The target is an ankyrin repeat domain-containing protein from Streptomyces, possibly a single domain of it, and the binder is a nanobody (VHH). All structures and binding outcomes described here are computed, and none has been measured.

Target sequence: MDGGADIHQERNGLTLLHHAIDVEIDGHEQSGEPLHVDVTAYLLARGADPRRRSGGGTGISAEHMALMRGHWLATCLVEEWVRTHTEGEGCL

Starting nanobody: QVQLQESGGGLVQAGGSLRLSCAASGSISSINYMGWYRQAPGKEREQVAGIARNGLPLYADSVKGRFTISRDNDTVYLQMNSLKPEDTAVYYCAAESFDYYYGGKLYDYWGQGTQVTVSS

Modelled complex:
Amino acid sequence: MDGGADIHQERNGLTLLHHAIDVEIDGHEQSGEPLHVDVTAYLLARGADPRRRSGGGTGISAEHMALMRGHWLATCLVEEWVRTHTEGEGCL
Amino acid sequence: QVQLQESGGGLVQAGGSLRLSCAASGSISSINYMGWYRQAPGKEREQVAGIARNGLPLYADSVKGRFTISRDNDTVYLQMNSLKPEDTAVYYCAAESFDYYYGGKLYDYWGQGTQVTVSS
């Protein structure tokens, strides 16, 4: 999907995965509703890469943003995704 | 911009304790994440602990159960108990933010480092 712009298309310099993590944690923080991770999980299943850096490669990755925002469910999910999708890319 | 002031390092015997502090000042409203990294001679810098603004902590496996990170607004503390010689390193306070409006550009800020030496 790297040749297509759809799943990694940036809006305001951030990918859909970034926006999902932001909305999920903002909703939890502002409303007190239980944190959930369904939109993030859907995008990962659609092939979004959480290691991809925003801003054309110079910005934050969705993986890093989940950690910085304290989105513990997305952090755990992304850790497992990385473990299963990058085993052959060297030390990480 | 953002300044980080570290304190609390020093020399301690194995089994002892130290408490590191890091106070952030300046344009601190944008900081999302604060934490501690360490670097021993000849080794790569590694994250020790971090804490998000919402208080969620993260620990390296090597320090779990011995170190506790806490945060009071924009001051972060690292309580280091049951210290071992392998904890000897320069410890750096770090703070991170990102910019929603400019492609998620990352900004990180670092303290000057404080030496922690654990003798046998």
């Amino acid at each position: 999907m790297d040749g297509g712009a759809d799943i990694h298309q940036e809006r305001n310099g951030l990918t859909l995965l970034h926006h999902a993590i932001d909305v999920e944690i903002d909703g939890h923080e502002q409303s007190g509703e239980p944190l959930h991770v369904d939109v993030t999980a859907y995008l990962l299943a659609r092939g979004a890469d959480p290691r991809r850096r925003s801003g054309g490669g110079t910005g934050i990755s969705a993986e890093h943003m989940a950690l910085m925002r304290g989105h513990w469910l997305a952090t755990c999910l992304v850790e497992e995704w990385v473990r299963t999708h990058t085993e052959g890319e060297g030390c990480l | 911009q953002v300044q980080l002031q570290e304190s609390g390092g020093g020399l301690v015997q194995a089994g002892g304790s130290l408490r590191l502090s890091c106070a952030a000042s300046g344009s601190i409203s944008s900081i999302n994440y604060m934490g501690w990294y360490r670097q021993a001679p000849g080794k790569e810098r590694e994250q020790v602990a971090g804490i998000a603004r919402n208080g969620l902590p993260l620990y390296a496996d090597s320090v779990k159960g011995r170190f506790t990170i806490s945060r009071d607004n924009d001051t972060v503390y690292l309580q280091m108990n049951s210290l071992k010689p392998e904890d000897t390193a320069v410890y750096y306070c770090a703070a991170e933010s990102f910019d929603y409006y400019y492609g998620g550009k990352l900004y990180d800020y670092w303290g000057q480092g404080t030496q922690v030496t654990v003798s046998s």

Numbering is sequential along each chain and follows no antibody scheme. The target site combines helical residues (D22, H64, M65, L67, M68, R69, W72 and T75) with loop residues (N12 to L14, S54, G55, T58 to I60, G70 and H71). The starting nanobody meets it through N32 and Y33 in CDR1, N54, L56 and L58 in CDR2, and E96, F98, Y100, G103, G104 and L106 in CDR3. Each trial changes the binder and is compared with the template, the best design up to that point.

## Trial 1

N32→L + G104→A is predicted to be a large loss for binding. In the template, N32 of CDR1 rests against target M68, and G104 of CDR3 shares a backbone hydrogen bond with target I60. The variant has no reliable pose, so its contacts are unknown and neither change can be singled out. The starting design remains the template.

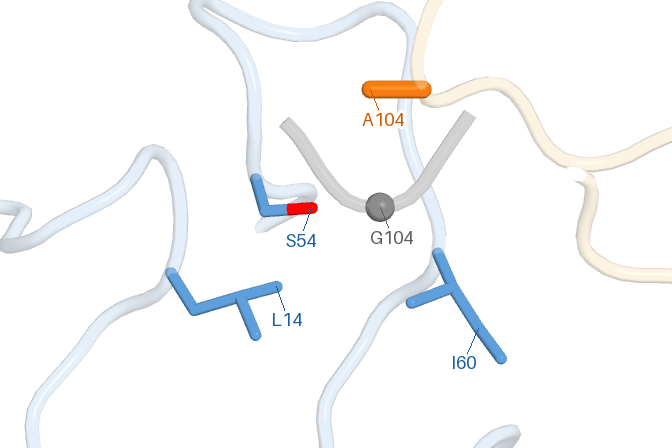
G104→A is overlaid on the template's pose near target L14, S54 and I60, with the old side chain gray, the new one orange and target residues blue. Throughout, dashed lines are the polar contacts of just the one model drawn; the text goes by what most predictions agree on, which may be fewer bonds.

## Trial 2

Four changes are made to the binder: L58→N + Y100→L + G104→A + D108→S. The predicted outcome for binding is an improvement. In CDR3, Y100 lies against target L14, D22 and M65 and hydrogen-bonds to D22 and R69, whereas leucine keeps only the L14 contact. A104 retains the backbone bond to target I60 and now also packs against it. N58 in CDR2 touches target L67 as leucine does, and position 108 makes no lasting contact in either form.

Elsewhere, binder L106 takes up a contact with target M68 as E96 gives one up, and binder G103 loses its backbone bond to target G55. Better nonpolar packing may outweigh the lost hydrogen bonds, but no single change can be credited. All four enter the template.

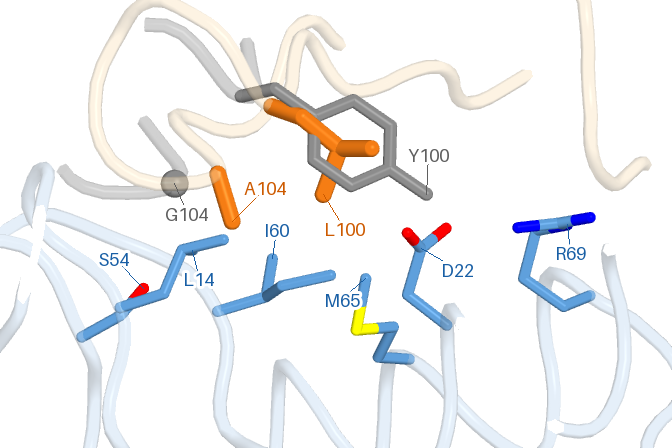
Y100→L + G104→A is shown with target L14, D22, S54, I60, M65 and R69.

## Trial 3

In the predictions, L100→G appears to compromise binding severely. Removing the side chain ends the contact with target L14. Binder G103 also loses its hydrogen bond to target S54, and A104 loses both its bond to I60 and its packing there. The leucine probably anchors this stretch of CDR3, which a flexible glycine cannot do. L100 stays.

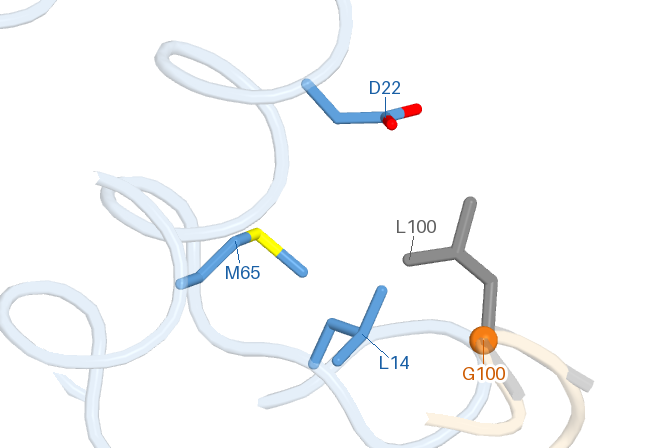
L100→G is shown with target L14, D22 and M65.

## Trial 4

With S97→Y + F98→Y, the binder is predicted to bind more strongly than the template. Both positions are in CDR3, and 97 only grazes target M68 before and after. Y98 keeps the phenylalanine's contacts with target I60, M65, M68 and R69 and adds a hydrogen bond to R69. Tyrosine plausibly suits this spot by pairing a ring for the methionines with a hydroxyl for the arginine, although the trial does not separate the two changes. Both are carried forward.

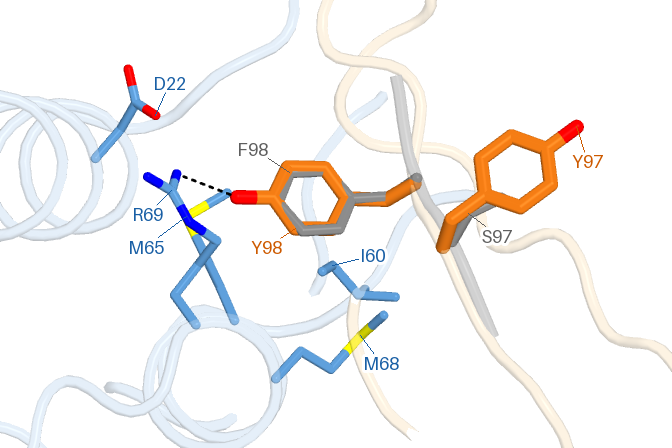
S97→Y + F98→Y is shown with target D22, I60, M65, M68 and R69.

## Trial 5

Y97→W + Y98→L is computed to be a large loss for binding. W97 remains at the margin of target M68. L98 still reaches target I60 and M68, but loses M65 and R69, including the hydrogen bond. Binder L100 gains M65, while binder N32, A104 and L106 lose their packing with M68, I60 and H64, respectively. The shorter, nonpolar residue at 98 is the likelier cause. The template is unchanged.

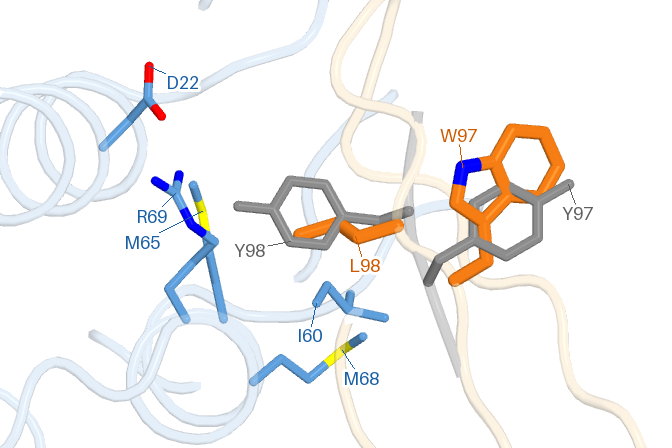
Y97→W + Y98→L is shown with target D22, I60, M65, M68 and R69.

## Trial 6

The binder receives Y33→F + Y98→I, and the predicted outcome is a decline. F33 in CDR1 keeps target M68 but loses L67. I98 touches the same target residues as tyrosine, yet cannot hydrogen-bond to R69. Binder E96 loses its hydrogen bond to target H64, and N32 and A104 again lose their packing. Nonpolar contact at 98 may be insufficient by itself, though position 33 could also contribute. Neither change is kept.

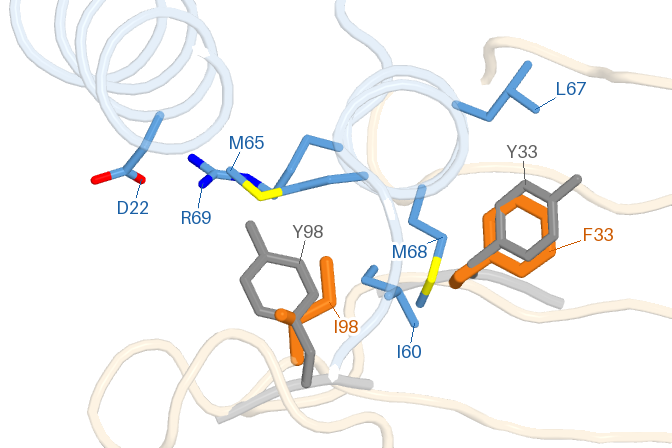
Y33→F + Y98→I is shown with target D22, I60, M65, L67, M68 and R69.

## Trial 7

As modelled, Y33→L + L56→F + Y98→H + G103→D appears to weaken binding greatly. L33 keeps target M68 and loses L67, while F56 in CDR2 adds target T75 to the existing G70 and W72 contacts. H98 retains only M68. D103 lacks the glycine's backbone bond to target S54 and merely brushes N12, G13, S54 and G59, and binder A104 stops packing against I60.

The smaller, more polar ring at 98 and a charge beside the target loops are both plausible causes. The template stands.

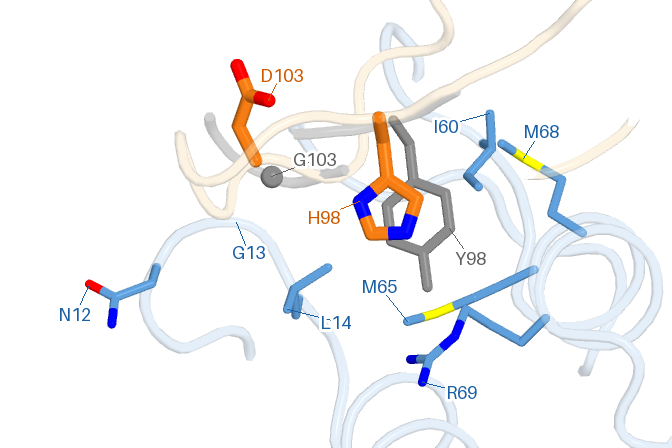
Y98→H + G103→D is shown with target N12, G13, L14, I60, M65, M68 and R69.

## Trial 8

The Y33→A variant is expected to bind more strongly than the template. Alanine keeps the contact with target M68 and gives up L67, and binder E96 loses its hydrogen bond to target H64. These contacts do not explain the gain, although less bulk in CDR1 might let the other loops settle better. Because the change is made alone, the benefit can be assigned to it. A33 joins the template.

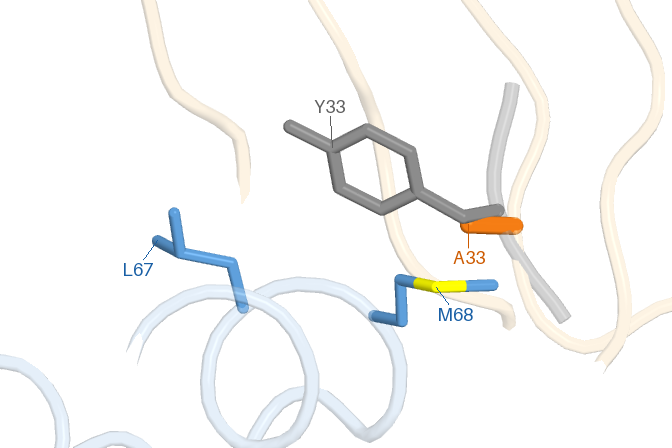
Y33→A is shown with target L67 and M68.

## Trial 9

N32→D + Y97→S is a large predicted loss for binding. In the template, N32 packs against target M68 and Y97 only skims it. No dependable pose is obtained for the variant. A negative charge beside the methionine may be unfavorable, or Y97 may support the shape of CDR3, but the two effects cannot be told apart. Both changes are discarded.

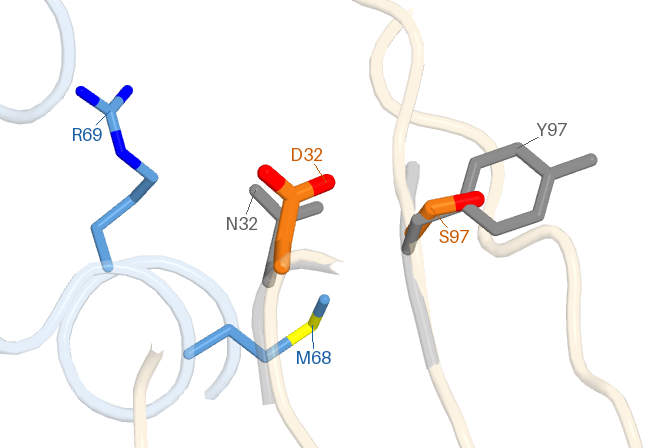
N32→D + Y97→S is shown with target M68 and R69.

## Trial 10

The changes are L56→F + E96→D + L100→F + L106→V, and the computed outcome for binding is a steep decline. F56 again extends to target T75. F100 adds target H19 to L14 and D22, both of which leucine contacts in the current template. In the same CDR3 loop, D96 loses the glutamate's marginal contact with target H64, and V106 keeps I60 and M68 but no longer reaches H64.

The shorter side chains may leave H64 uncovered, or the new rings may fit poorly. Added contacts do not guarantee a better prediction, and the template is retained.

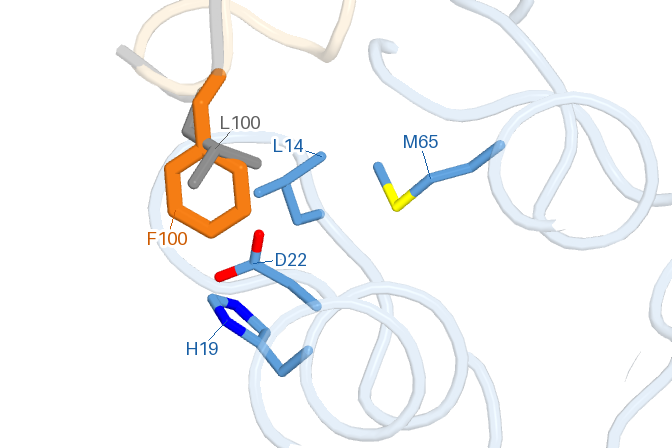
L100→F is shown with target L14, H19, D22 and M65.

## Trial 11

By computation, N32→L appears to be roughly neutral for binding. Leucine keeps target M68 and adds R69, without evident benefit. The template already carries A104, so the pair that fares badly in trial 1 is tolerated here, suggesting that its effect depends on the rest of the binder. N32 stays.

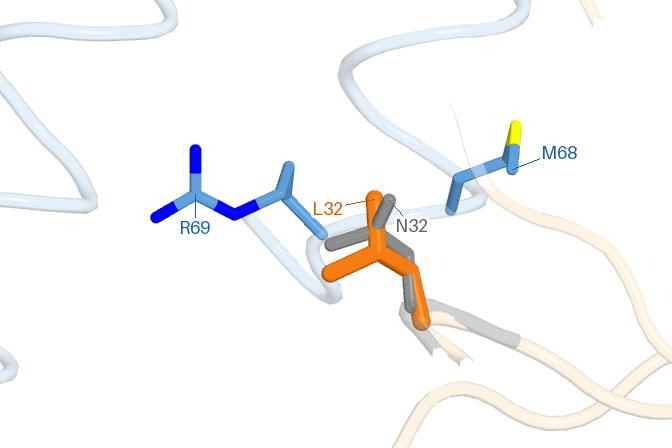
N32→L is shown with target M68 and R69.

## Trial 12

With Y98→F, the binder is predicted to bind far more weakly than the template. The change removes only the hydroxyl that bonds to target R69, yet the variant cannot be placed with confidence. This isolates the hydroxyl as important in this template, probably through that bond. The dependence is not universal, since earlier designs adopt a pose with F98. Y98 is kept.

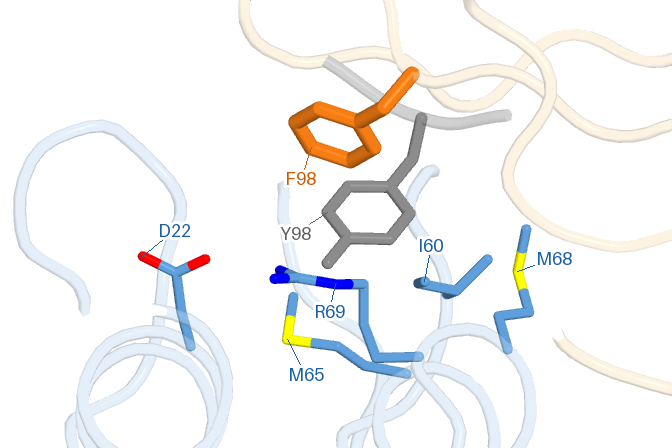
Y98→F is overlaid on the template's pose near target D22, I60, M65, M68 and R69.

## Trial 13

Y97→W is predicted to be about binding-neutral. Either ring makes only glancing contact with target M68, so the extra bulk presumably has little to act on. This tolerance supports Y98→L as the main cause of the loss in trial 5, although that template differs at position 33. Y97 remains.

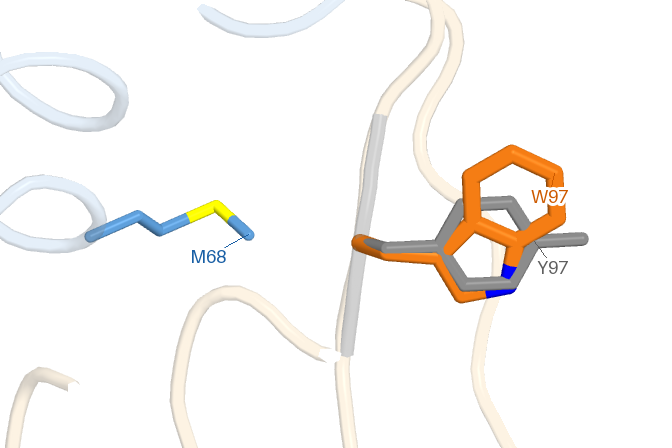
Y97→W is shown with target M68.

## Trial 14

One change is made, A104→L, and the predicted outcome for binding is a sharp decline. Alanine packs against target I60 while the two backbones share a hydrogen bond, and the leucine variant yields no trustworthy pose. Such a close approach probably leaves room for a methyl group but not for a branched side chain. The template keeps A104.

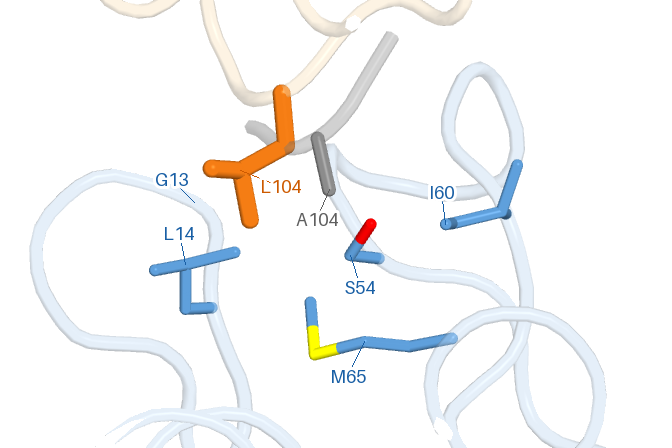
A104→L is overlaid on the template's pose near target G13, L14, S54, I60 and M65.

## Trial 15

In the model, N54→K + Y97→N + Y98→L + K105→H appears to compromise binding heavily. In the template, N54 of CDR2 packs against target G70 and hydrogen-bonds to its backbone, Y98 bonds to R69, and Y97 and K105 are peripheral, the latter near target T58 and G59. The variant's pose is too uncertain to give contacts. It replaces both hydrogen-bonding side chains, which could account for the result, but no change is isolated. None is adopted.

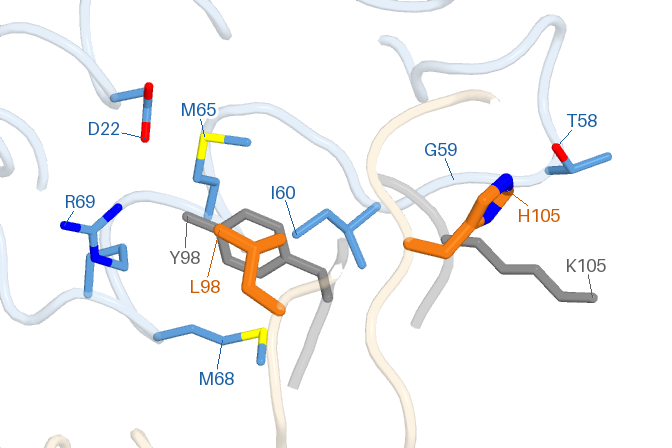
Y98→L + K105→H is overlaid on the template's pose near target D22, T58, G59, I60, M65, M68 and R69.

## Trial 16

The L56→W + Y98→N variant is expected to bind much more weakly than the template. It has no reliable pose. Asparagine can form hydrogen bonds, but is probably too short and polar to span target I60, M65, M68 and R69 as tyrosine does. Tryptophan may also crowd target G70 and W72, where L56 sits. The template is unchanged.

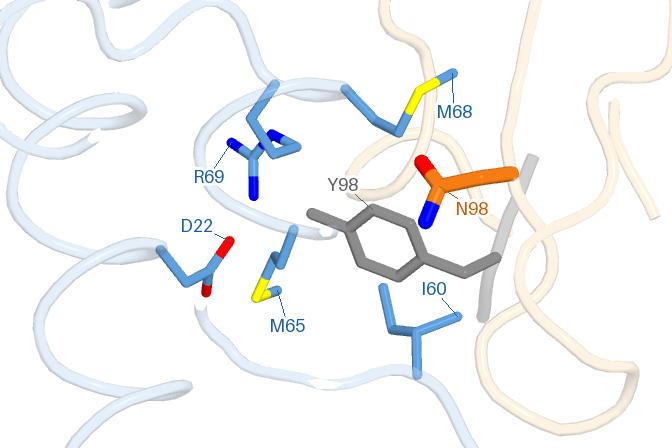
Y98→N is shown with target D22, I60, M65, M68 and R69.

## Trial 17

N54→V + L56→V + N58→S + Y98→F is computed to be a large loss for binding. The CDR2 changes remove the amide at target G70 and shorten the side chains facing W72 and L67, and no convincing pose results. Y98→F alone has a similar effect in trial 12, so little can be inferred about CDR2. The changes are not carried forward.

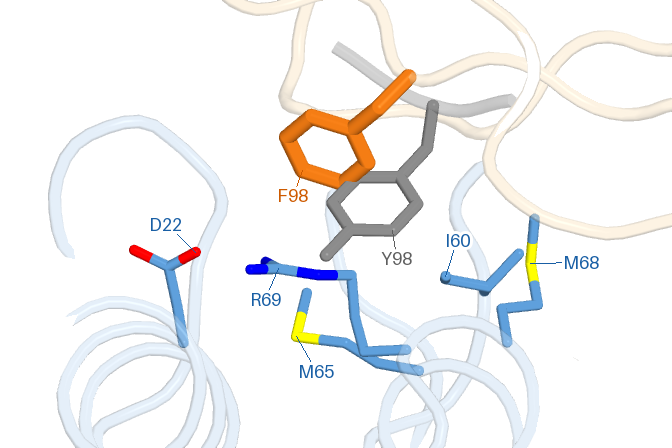
Y98→F is overlaid on the template's pose near target D22, I60, M65, M68 and R69.

## Final design

The best design is that of trial 8, which carries Y33→A + L58→N + S97→Y + F98→Y + Y100→L + G104→A + D108→S. It is predicted to bind far better than the starting nanobody, and its interface is modelled with confidence.

Final sequence: QVQLQESGGGLVQAGGSLRLSCAASGSISSINAMGWYRQAPGKEREQVAGIARNGLPNYADSVKGRFTISRDNDTVYLQMNSLKPEDTAVYYCAAEYYDLYYGAKLYSYWGQGTQVTVSS

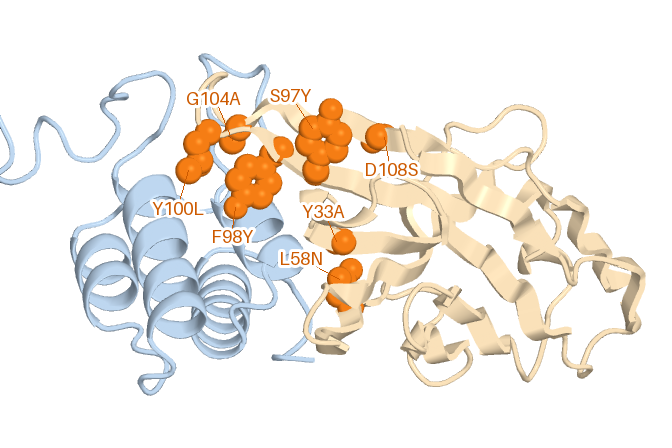
The whole final complex is shown with the target pale blue, the binder pale orange and the side chains that differ from the start as orange spheres.

## What the predictions favor

The predictions favor a binder whose CDR3 covers target I60, M65, M68 and R69. Tyrosine at binder position 98 supplies both a ring for that surface and a hydrogen bond to R69. Leucine at 100 rests on target L14 and D22 and appears to steady the loop. G103 and A104 make backbone bonds to target S54 and I60, with a small side chain needed at 104, and L106 covers target I60, H64 and M68.

In CDR1, alanine is preferred to tyrosine at 33, beside target M68. The final template accepts asparagine or leucine at 32, and tyrosine or tryptophan at CDR3 position 97. In CDR2, N54, L56 and N58 meet target G70, W72 and L67, though none is tested alone.

The clearest changes to avoid are removing the hydroxyl at 98, removing the side chain at 100 and enlarging 104 to leucine. Every variant that replaces Y98 is predicted to bind more weakly. Aspartate at 32 or 103, aromatic residues at 56, and shorter side chains at 96 and 106 occur only in unfavorable combinations, so the evidence against each is less direct.